Q: The target is acyl-[acyl-carrier-protein]–UDP-N-acetylglucosamine O-acyltransferase from Enterobacteriaceae, possibly just one domain: MIDKSAFVHPTAIVEEGASIGANAHIGPFCIVGPHVEIGEGTVLKSHVVVNGHTKIGRDNEIYQFASIGEVNQDLKYAGEPTRVEIGDRNRIRRKRHHSSWHSPGRWD

The starting design is a 66-residue minibinder: SHSDMNPIRLDNVSEAQMRRYAPLLVEAFEKYRDEFKAQGEKGIVFYWRGREVAFASADGRSRAIQ

This is the structural model for those sequences.
Amino acid sequence: MIDKSAFVHPTAIVEEGASIGANAHIGPFCIVGPHVEIGEGTVLKSHVVVNGHTKIGRDNEIYQFASIGEVNQDLKYAGEPTRVEIGDRNRIRRKRHHSSWHSPGRWD
Amino acid sequence: SHSDMNPIRLDNVSEAQMRRYAPLLVEAFEKYRDEFKAQGEKGIVFYWRGREVAFASADGRSRAIQ
């Protein structure tokens, strides 16, 4: 269900089953999977993918190119889906997987 | 090179979702191409499991997955 006050850009995909809260903003080229809940006032800026069984709370900002949640891509998996919960008022950016462990360096 | 294009990372979607979403978003980009070009966007490129699977460029080129 998409709240009447939410904005969904015409290039975004919000799957049936997703929940989009009041005043949420789903920007261009975002994808929201069928088991995702987006809380009131949360912003997906653009090019954001949220999938899996993911609940994102209120007033979060999800920056461009982030990919949140997971789906079991191993067809042999038959157990409970992995769940992701993100609280309120977070700023979330794309993470880099090959980041250095060196303590003195800053990593972008 | 597609390095100037904005990535859409589909690694956390199923293959069935990837095969549905990527063509739909390519079509959406093509529909609104002039608006995105005016905003300075060079294009979109889709990655799934580390591989490029589709793209659409502001200059009119595109490729959907096979």

Where do they meet?

A: On the target's loops. The binder's first helix lies across target Pro10, Thr11, Ile13, Glu15, Phe29 and Ile31. Its first strand and the following loop reach target His47, Asn51, Phe65, Ser67 to Gly69, and Arg94. Every structure and binding outcome here is computed, and nothing is measured. Substitutions are always in the binder, and each design is compared with the baseline, the best so far.

Q: Tyr21 rests on target Ile13, Glu15 and Ile31 and hydrogen-bonds to Glu15, while Arg49 bonds to target Gln73. Is Tyr21→Lys/Arg49→Gln worth synthesizing for tighter binding?

A: No, it is predicted to bind far worse, with no reliable placement. Lysine could pair with Glu15, but probably cannot replace a ring against two isoleucines.

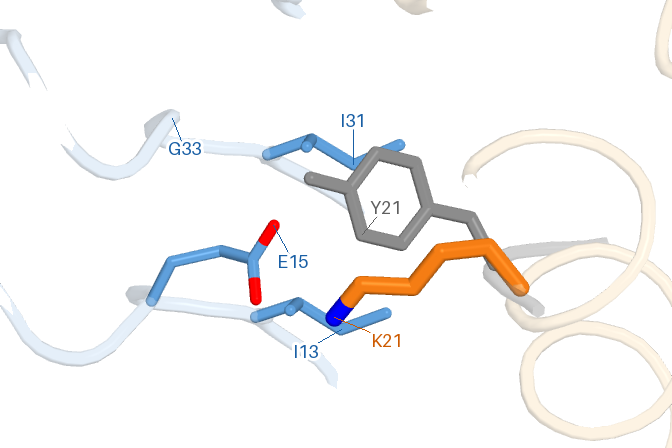
Tyr21→Lys overlaid on the baseline pose near target Ile13, Glu15 and Ile31, with the old side chain gray, the new orange and the target blue. Only one of the repeated predictions is pictured each time, with dashes for its possible hydrogen bonds; the text counts only contacts that most of the models share.

Q: Ser14 grazes target Val71, Gln17 bonds to target Asn51, and Ile44 meets target Phe29. True or false: changing these and Tyr21, as Ser14→Trp/Gln17→Gly/Tyr21→Asn/Ile44→Ala, outperforms the baseline.

A: False, it is expected to do far worse. No convincing complex forms, plausibly because three contacting side chains shrink at once.

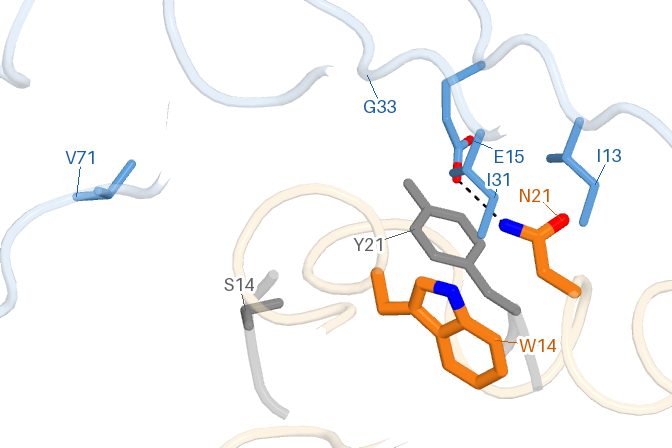
Tyr21→Asn and Ser14→Trp with target Ile13, Glu15, Ile31 and Val71.

Q: Leu25 sits against target Ile13, Phe29 and Ile31. Is Leu25→Trp/Arg49→Met, which also replaces Gln73's partner, worse?

A: Yes, far worse in the prediction. Trp25 keeps those neighbors, but the Gln73 bond goes, as do several strand and loop contacts. The bulky ring may push the binder out of position.

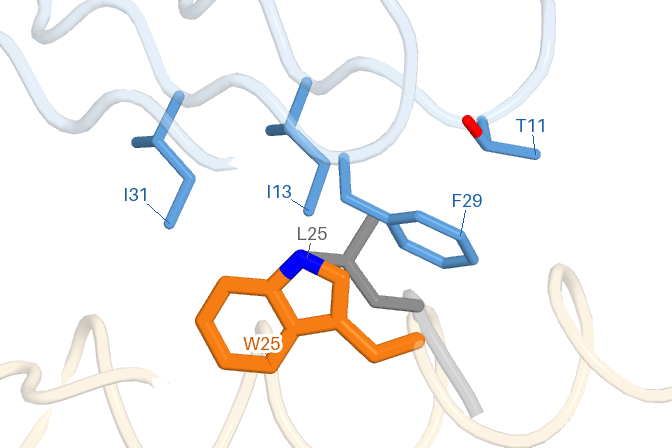
Leu25→Trp with target Ile13, Phe29 and Ile31.

Q: The binder's Phe29 meets the target's Phe29, and binder Phe36 touches target Thr11, Pro28 and Phe29. Is Phe29→Ser/Phe36→Arg worth making?

A: No, modelled binding is weaker. Both new residues reach target Phe29, but position 36 loses its other partners. Removing two rings probably leaves this nonpolar patch poorly covered.

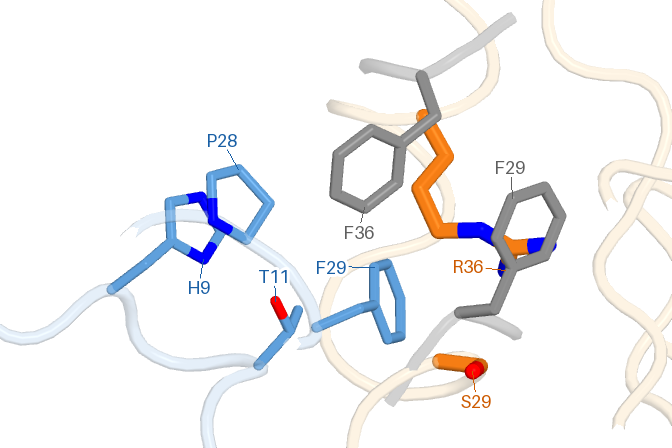
Phe36→Arg and Phe29→Ser with target Thr11, Pro28 and Phe29.

Q: Leu24 shares target Ile13 with Tyr21. True or false: Tyr21→Arg/Leu24→Met beats the baseline.

A: False, it is predicted to fall far behind, without a dependable pose. Methionine resembles leucine, so losing the tyrosine is the likelier cause.

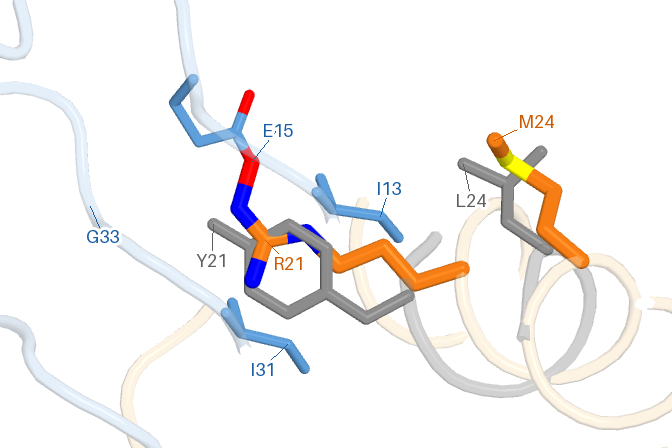
Tyr21→Arg and Leu24→Met with target Ile13, Glu15 and Ile31.

Q: Val13 touches target Asn51, and Tyr32 covers target Pro10 and Thr11. Is Val13→Gln/Tyr32→Glu worse?

A: Yes, computed binding is far worse and the placement uncertain. Glutamate is a poor substitute for a ring against proline, and glutamine may crowd the loop.

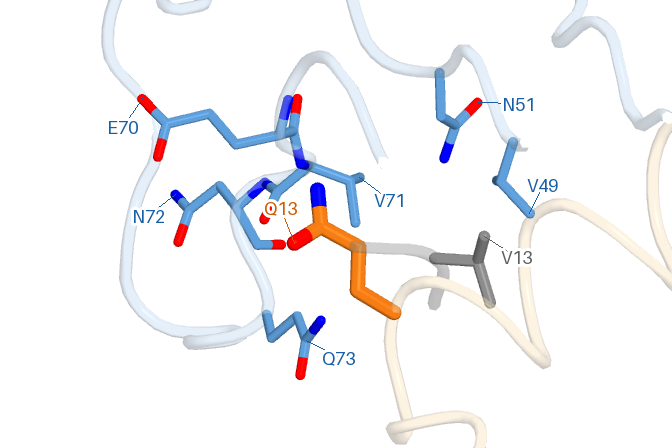
Val13→Gln overlaid on the baseline pose near target Val49, Asn51 and Val71.

Q: Asn6 touches target His47 and Phe65, Pro7 touches Phe65, and Glu41 skims target Phe29 and His47. Is Asn6→Leu/Pro7→Val/Tyr21→Arg/Glu41→Val worth making?

A: No, it is expected to bind far worse and finds no clear pose. Tyr21 is missing again, though the other substitutions may contribute.

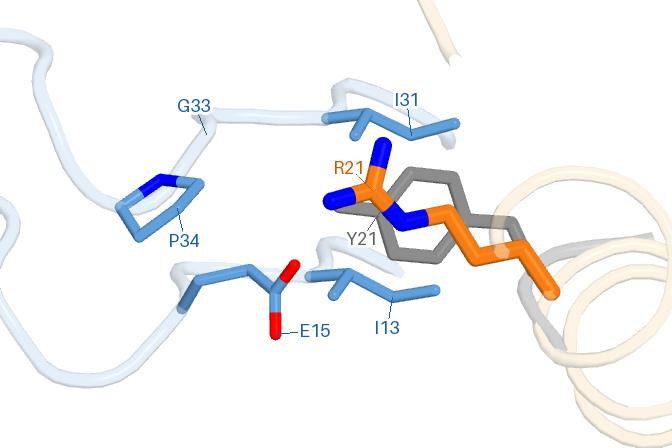
Tyr21→Arg overlaid on the baseline pose near target Ile13, Glu15 and Ile31.

Q: Leu24 lies on target Ile13, while Ile65 has no lasting target contact. True or false: Leu24→Arg/Ile65→Val outperforms the baseline.

A: True, predicted binding improves, and both substitutions carry forward. Arg24 still lies on Ile13, presumably through its hydrocarbon stem, and Val65 makes no stable contact. The contacts don't explain the gain.

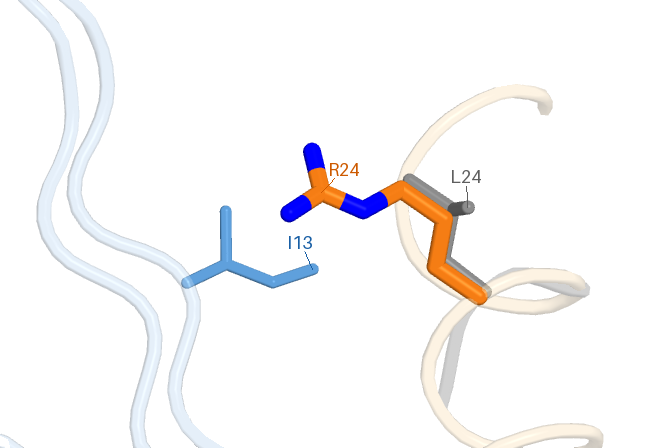
Leu24→Arg with target Ile13.

Q: Ile8 nestles against target Phe29 and His47, and binder Phe29 also meets target Phe29. Is Ile8→Lys/Phe29→Val worse?

A: Yes, it is predicted to be weaker. Lys8 hydrogen-bonds to His47 and both target residues' backbones, and Val29 keeps its contact, but binder Asn6 and Pro7 leave the target. The new bonds may not repay the lost packing and the cost of stripping water from lysine.

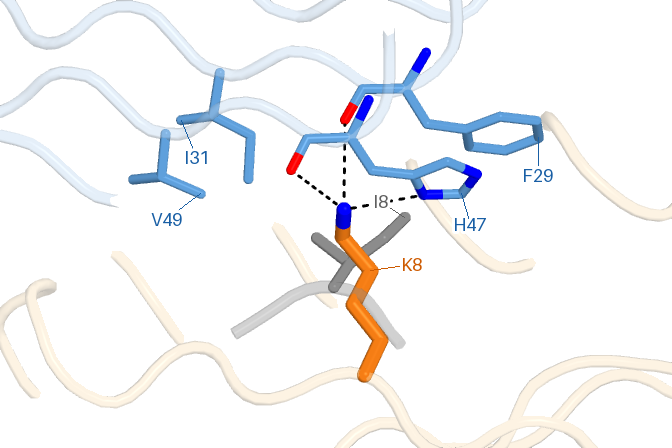
Ile8→Lys with target Phe29 and His47.

Q: Leu10 brushes target Ile31 and Val49, Val13 meets Asn51, Leu25 meets Ile13, Phe29 and Ile31, and Phe36 meets Thr11 and Phe29. Is Leu10→Val/Val13→Ala/Leu25→Val/Phe36→Gln worth making?

A: Likely yes: modelled binding improves, making this the baseline. Val10 settles against Val49, Ala13 and Val25 only graze their partners, and Gln36 keeps target Phe29. Binder Phe46 gains target Ile31, Gln17 bonds to target Glu15, and Arg9 no longer sits close to the like-charged target Arg94. Smaller side chains may let the binder seat better, but none can be credited alone.

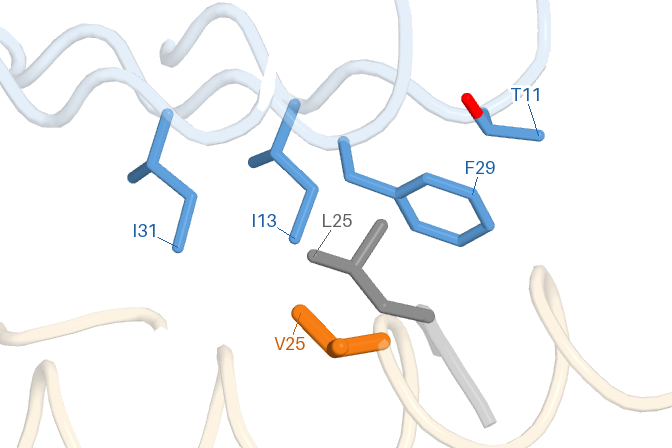
Leu25→Val with target Ile13, Phe29 and Ile31.

Q: Tyr32 covers target Pro10 and Thr11, and Phe46 touches target Ile31. True or false: Tyr32→Lys/Phe46→Val outperforms the baseline.

A: False, it is computed to be far worse. Neither new residue holds the target, the binder shifts, and its Asn6 and Pro7 lose contact. The rings probably help fix the binder's position.

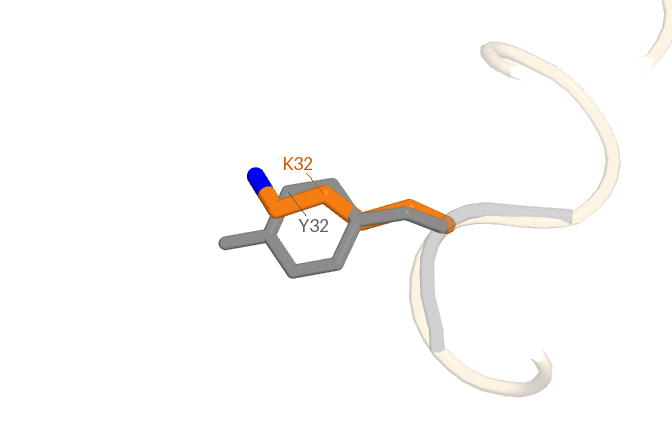
Tyr32→Lys, with the previous binder overlaid on the new pose.

Q: Arg9's backbone bonds to target Ser67, and Val25 only skims target Ile13, Phe29 and Ile31. Is Arg9→Tyr/Val25→Leu worse?

A: No, it is predicted to be better and becomes the baseline. Tyr9 keeps the backbone bond and lies against target Phe65 and Arg94, while Leu25 regains close contact with all three partners. Both plausibly add buried surface, outweighing the loss of the recent Gln17 and Phe46 contacts.

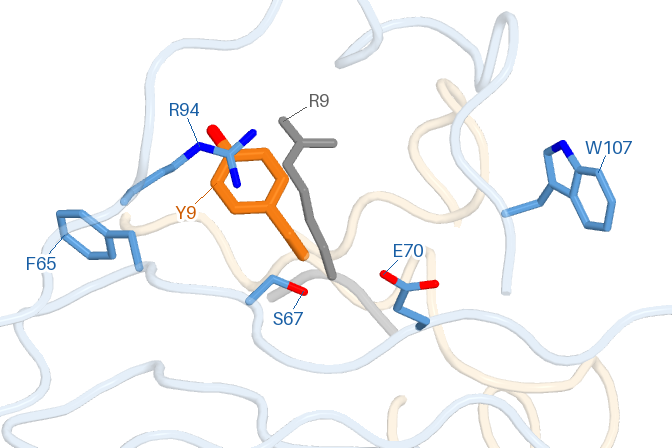
Arg9→Tyr with target Phe65, Ser67 and Arg94.

Q: Asn12 bonds to the backbone of target Ile68 and Gly69, bonds through its own backbone to Asn51, and touches Val71. Arg49 now has no regular partner. Is Asn12→Asp/Arg49→Lys worth making?

A: No, expected binding is far worse, with no trustworthy pose. Aspartate has asparagine's shape but lacks its side-chain hydrogen-bond donor, which the target backbone probably needs. Its charge may also clash with target Glu70.

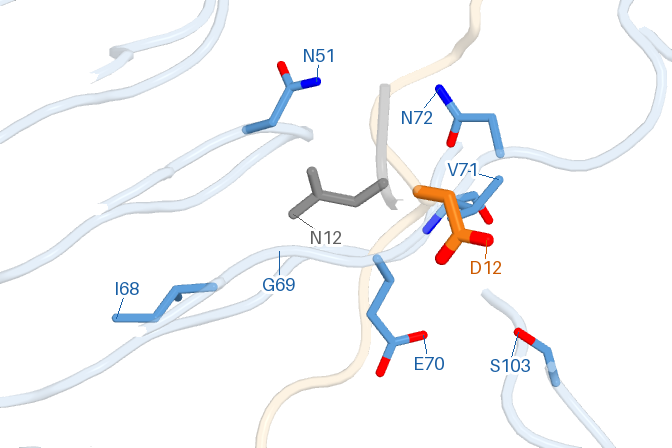
Asn12→Asp overlaid on the baseline pose near target Asn51, Ile68, Gly69 and Glu70.

Q: Pro7 and Tyr9 share target Phe65, Tyr21 covers target Ile13, Glu15 and Ile31, and Ala28 meets target Thr11. True or false: Pro7→Asp/Tyr9→Asn/Tyr21→Arg/Ala28→Asp beats the baseline.

A: False, it is predicted to do far worse and has no settled position. Four packing residues become polar or charged, likely undermining both strand and helix contacts.

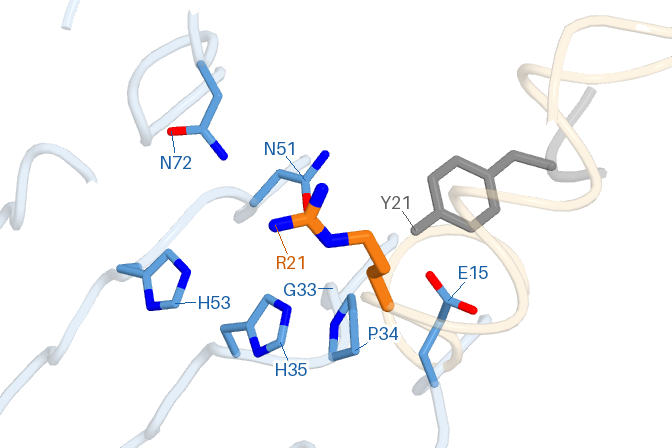
Tyr21→Arg overlaid on the baseline pose near target Glu15, Gly33 and Pro34.

Q: Tyr21 and binder Phe29 cover the target's isoleucines and Phe29, respectively. Is Tyr21→His/Phe29→His worse?

A: Yes, far worse as modelled, with no credible complex. Histidine is aromatic but smaller and more polar, so a ring alone seems insufficient in at least one position.

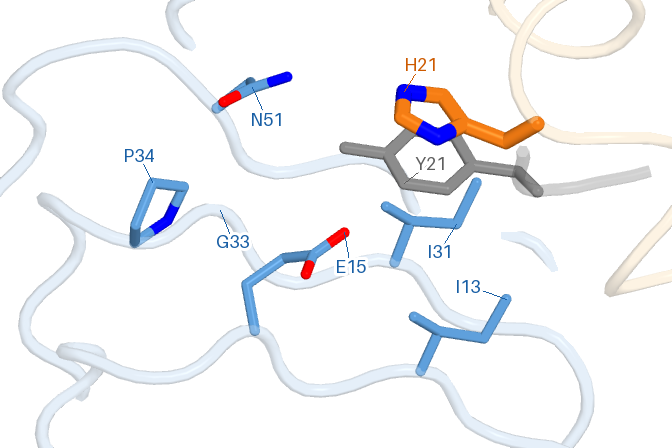
Tyr21→His with target Ile13, Glu15 and Ile31.

Q: Ala13 grazes target Asn51, and Ile44 meets target Phe29. Is Ala13→Val/Ile44→Leu worth making?

A: No, predicted binding is weaker. Val13 touches Asn51 more fully, Leu44 keeps its partner, and binder Asn12 gains target Gly69, so the contacts don't account for the decline.

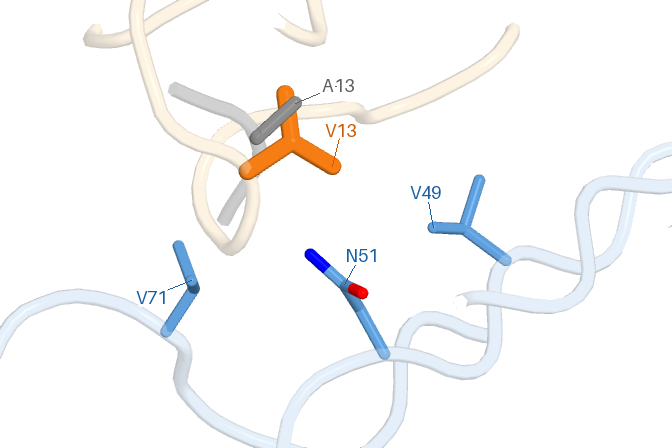
Ala13→Val with target Val49, Asn51 and Val71.

Q: Asn6 lies against target His47 and Phe65, and Arg49 has no lasting contact. True or false: Asn6→Gln/Arg49→Gln outperforms the baseline.

A: False, it is expected to underperform. Gln6 keeps both neighbors and Gln49 gains none, leaving the cause unclear.

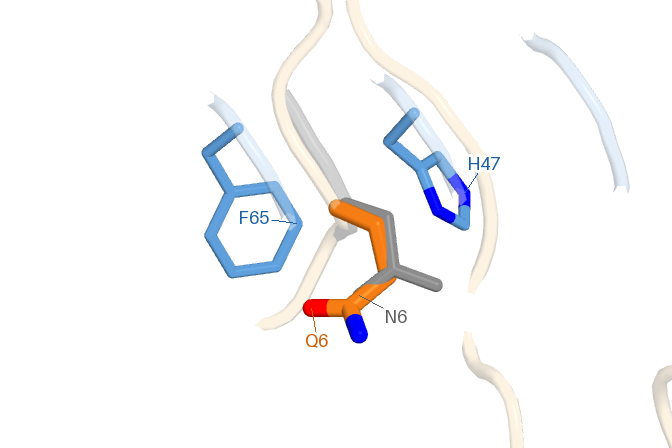
Asn6→Gln with target His47 and Phe65.

Q: Pro7 and Tyr9 rest on target Phe65, Val10 brushes target Ile31 and Val49, and Ile44 meets target Phe29. Is Pro7→Glu/Tyr9→Trp/Val10→Ser/Ile44→Met worse?

A: Yes, the prediction is far worse, and no pose is dependable. Three closely spaced substitutions may disturb the strand and the loop leading to binder Asn12.

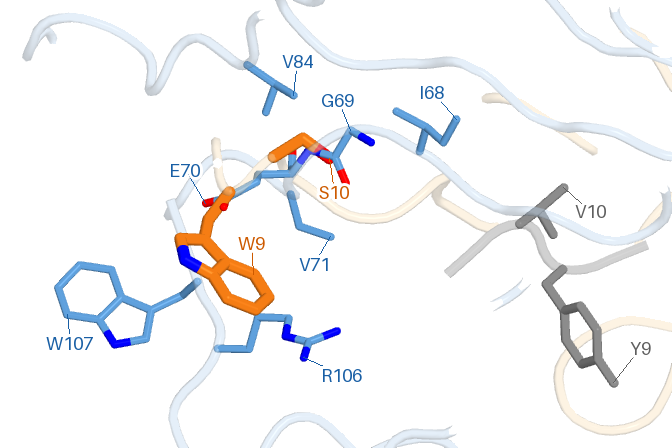
Tyr9→Trp and Val10→Ser overlaid on the baseline pose near target Ile68, Gly69, Glu70 and Val71.

Q: Asn6 touches target His47 and Phe65, Asp11 skims target Val71, and binder Phe29 and Ile44 share target Phe29. Is Asn6→Ser/Asp11→Gln/Phe29→Leu/Ile44→Met worth making?

A: No, computed binding is far worse and the placement unresolved. Reshaping two partners of target Phe29 may spoil the fit, though no substitution is isolated.

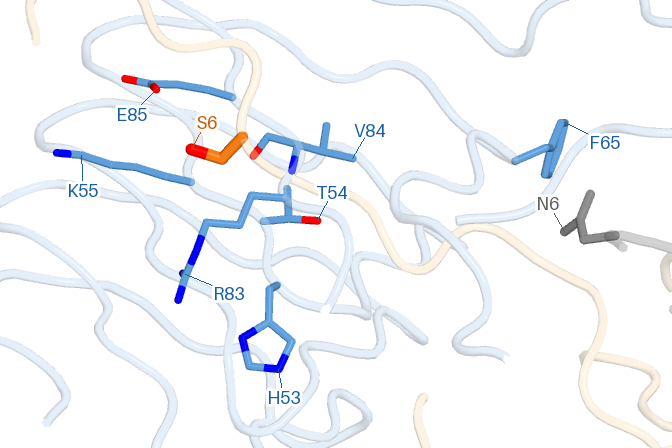
Asn6→Ser overlaid on the baseline pose near target His53, Thr54 and Phe65.

Q: Which design is best overall?

A: The one carrying Arg9→Tyr/Leu10→Val/Val13→Ala/Leu24→Arg/Phe36→Gln/Ile65→Val. It is predicted to bind far better than the start, with a confidently modelled interface.

Its sequence is: SHSDMNPIYVDNASEAQMRRYAPRLVEAFEKYRDEQKAQGEKGIVFYWRGREVAFASADGRSRAVQ

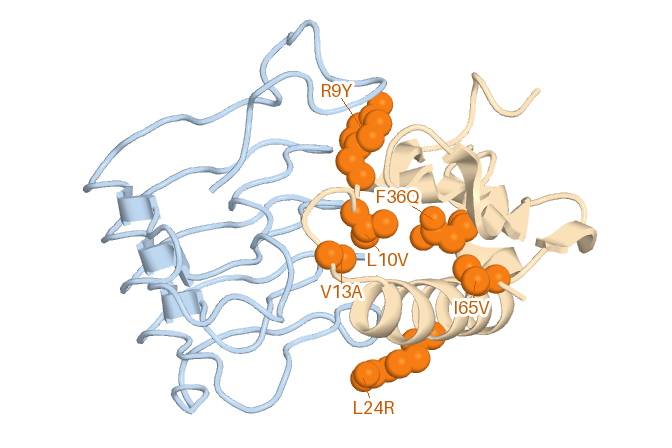
The final complex, with the target pale blue, the binder pale orange and side chains differing from the start as orange spheres.

Q: What does this target want from a binder?

A: The predictions favor a helix that covers its nonpolar patch. Binder Tyr21 offers a ring for target Ile13 and Ile31 and a hydroxyl for Glu15, which also forms a salt bridge with binder Arg20. Medium-sized Leu25 fits among target Ile13, Phe29 and Ile31. Binder Phe29 and Ile44 meet target Phe29, and Tyr32 covers target Pro10 and Thr11. Positions 24 and 36 tolerate long polar side chains.

Along the binder's strand, they favor Asn6, Pro7 and nonpolar Ile8 against target His47 and Phe65, with Tyr9 against Phe65 and Arg94. In the loop, they favor small residues at 10 and 13 and a neutral hydrogen-bond donor, Asn12, facing the backbone of target Ile68 and Gly69.

They disfavor replacing binder Tyr21, Phe29 or Tyr32, putting tryptophan at 25, or adding charge at 7, 8 or 12. Since substitutions always come in groups, each preference is an inference, best supported for Tyr21, whose every replacement accompanies a large predicted loss.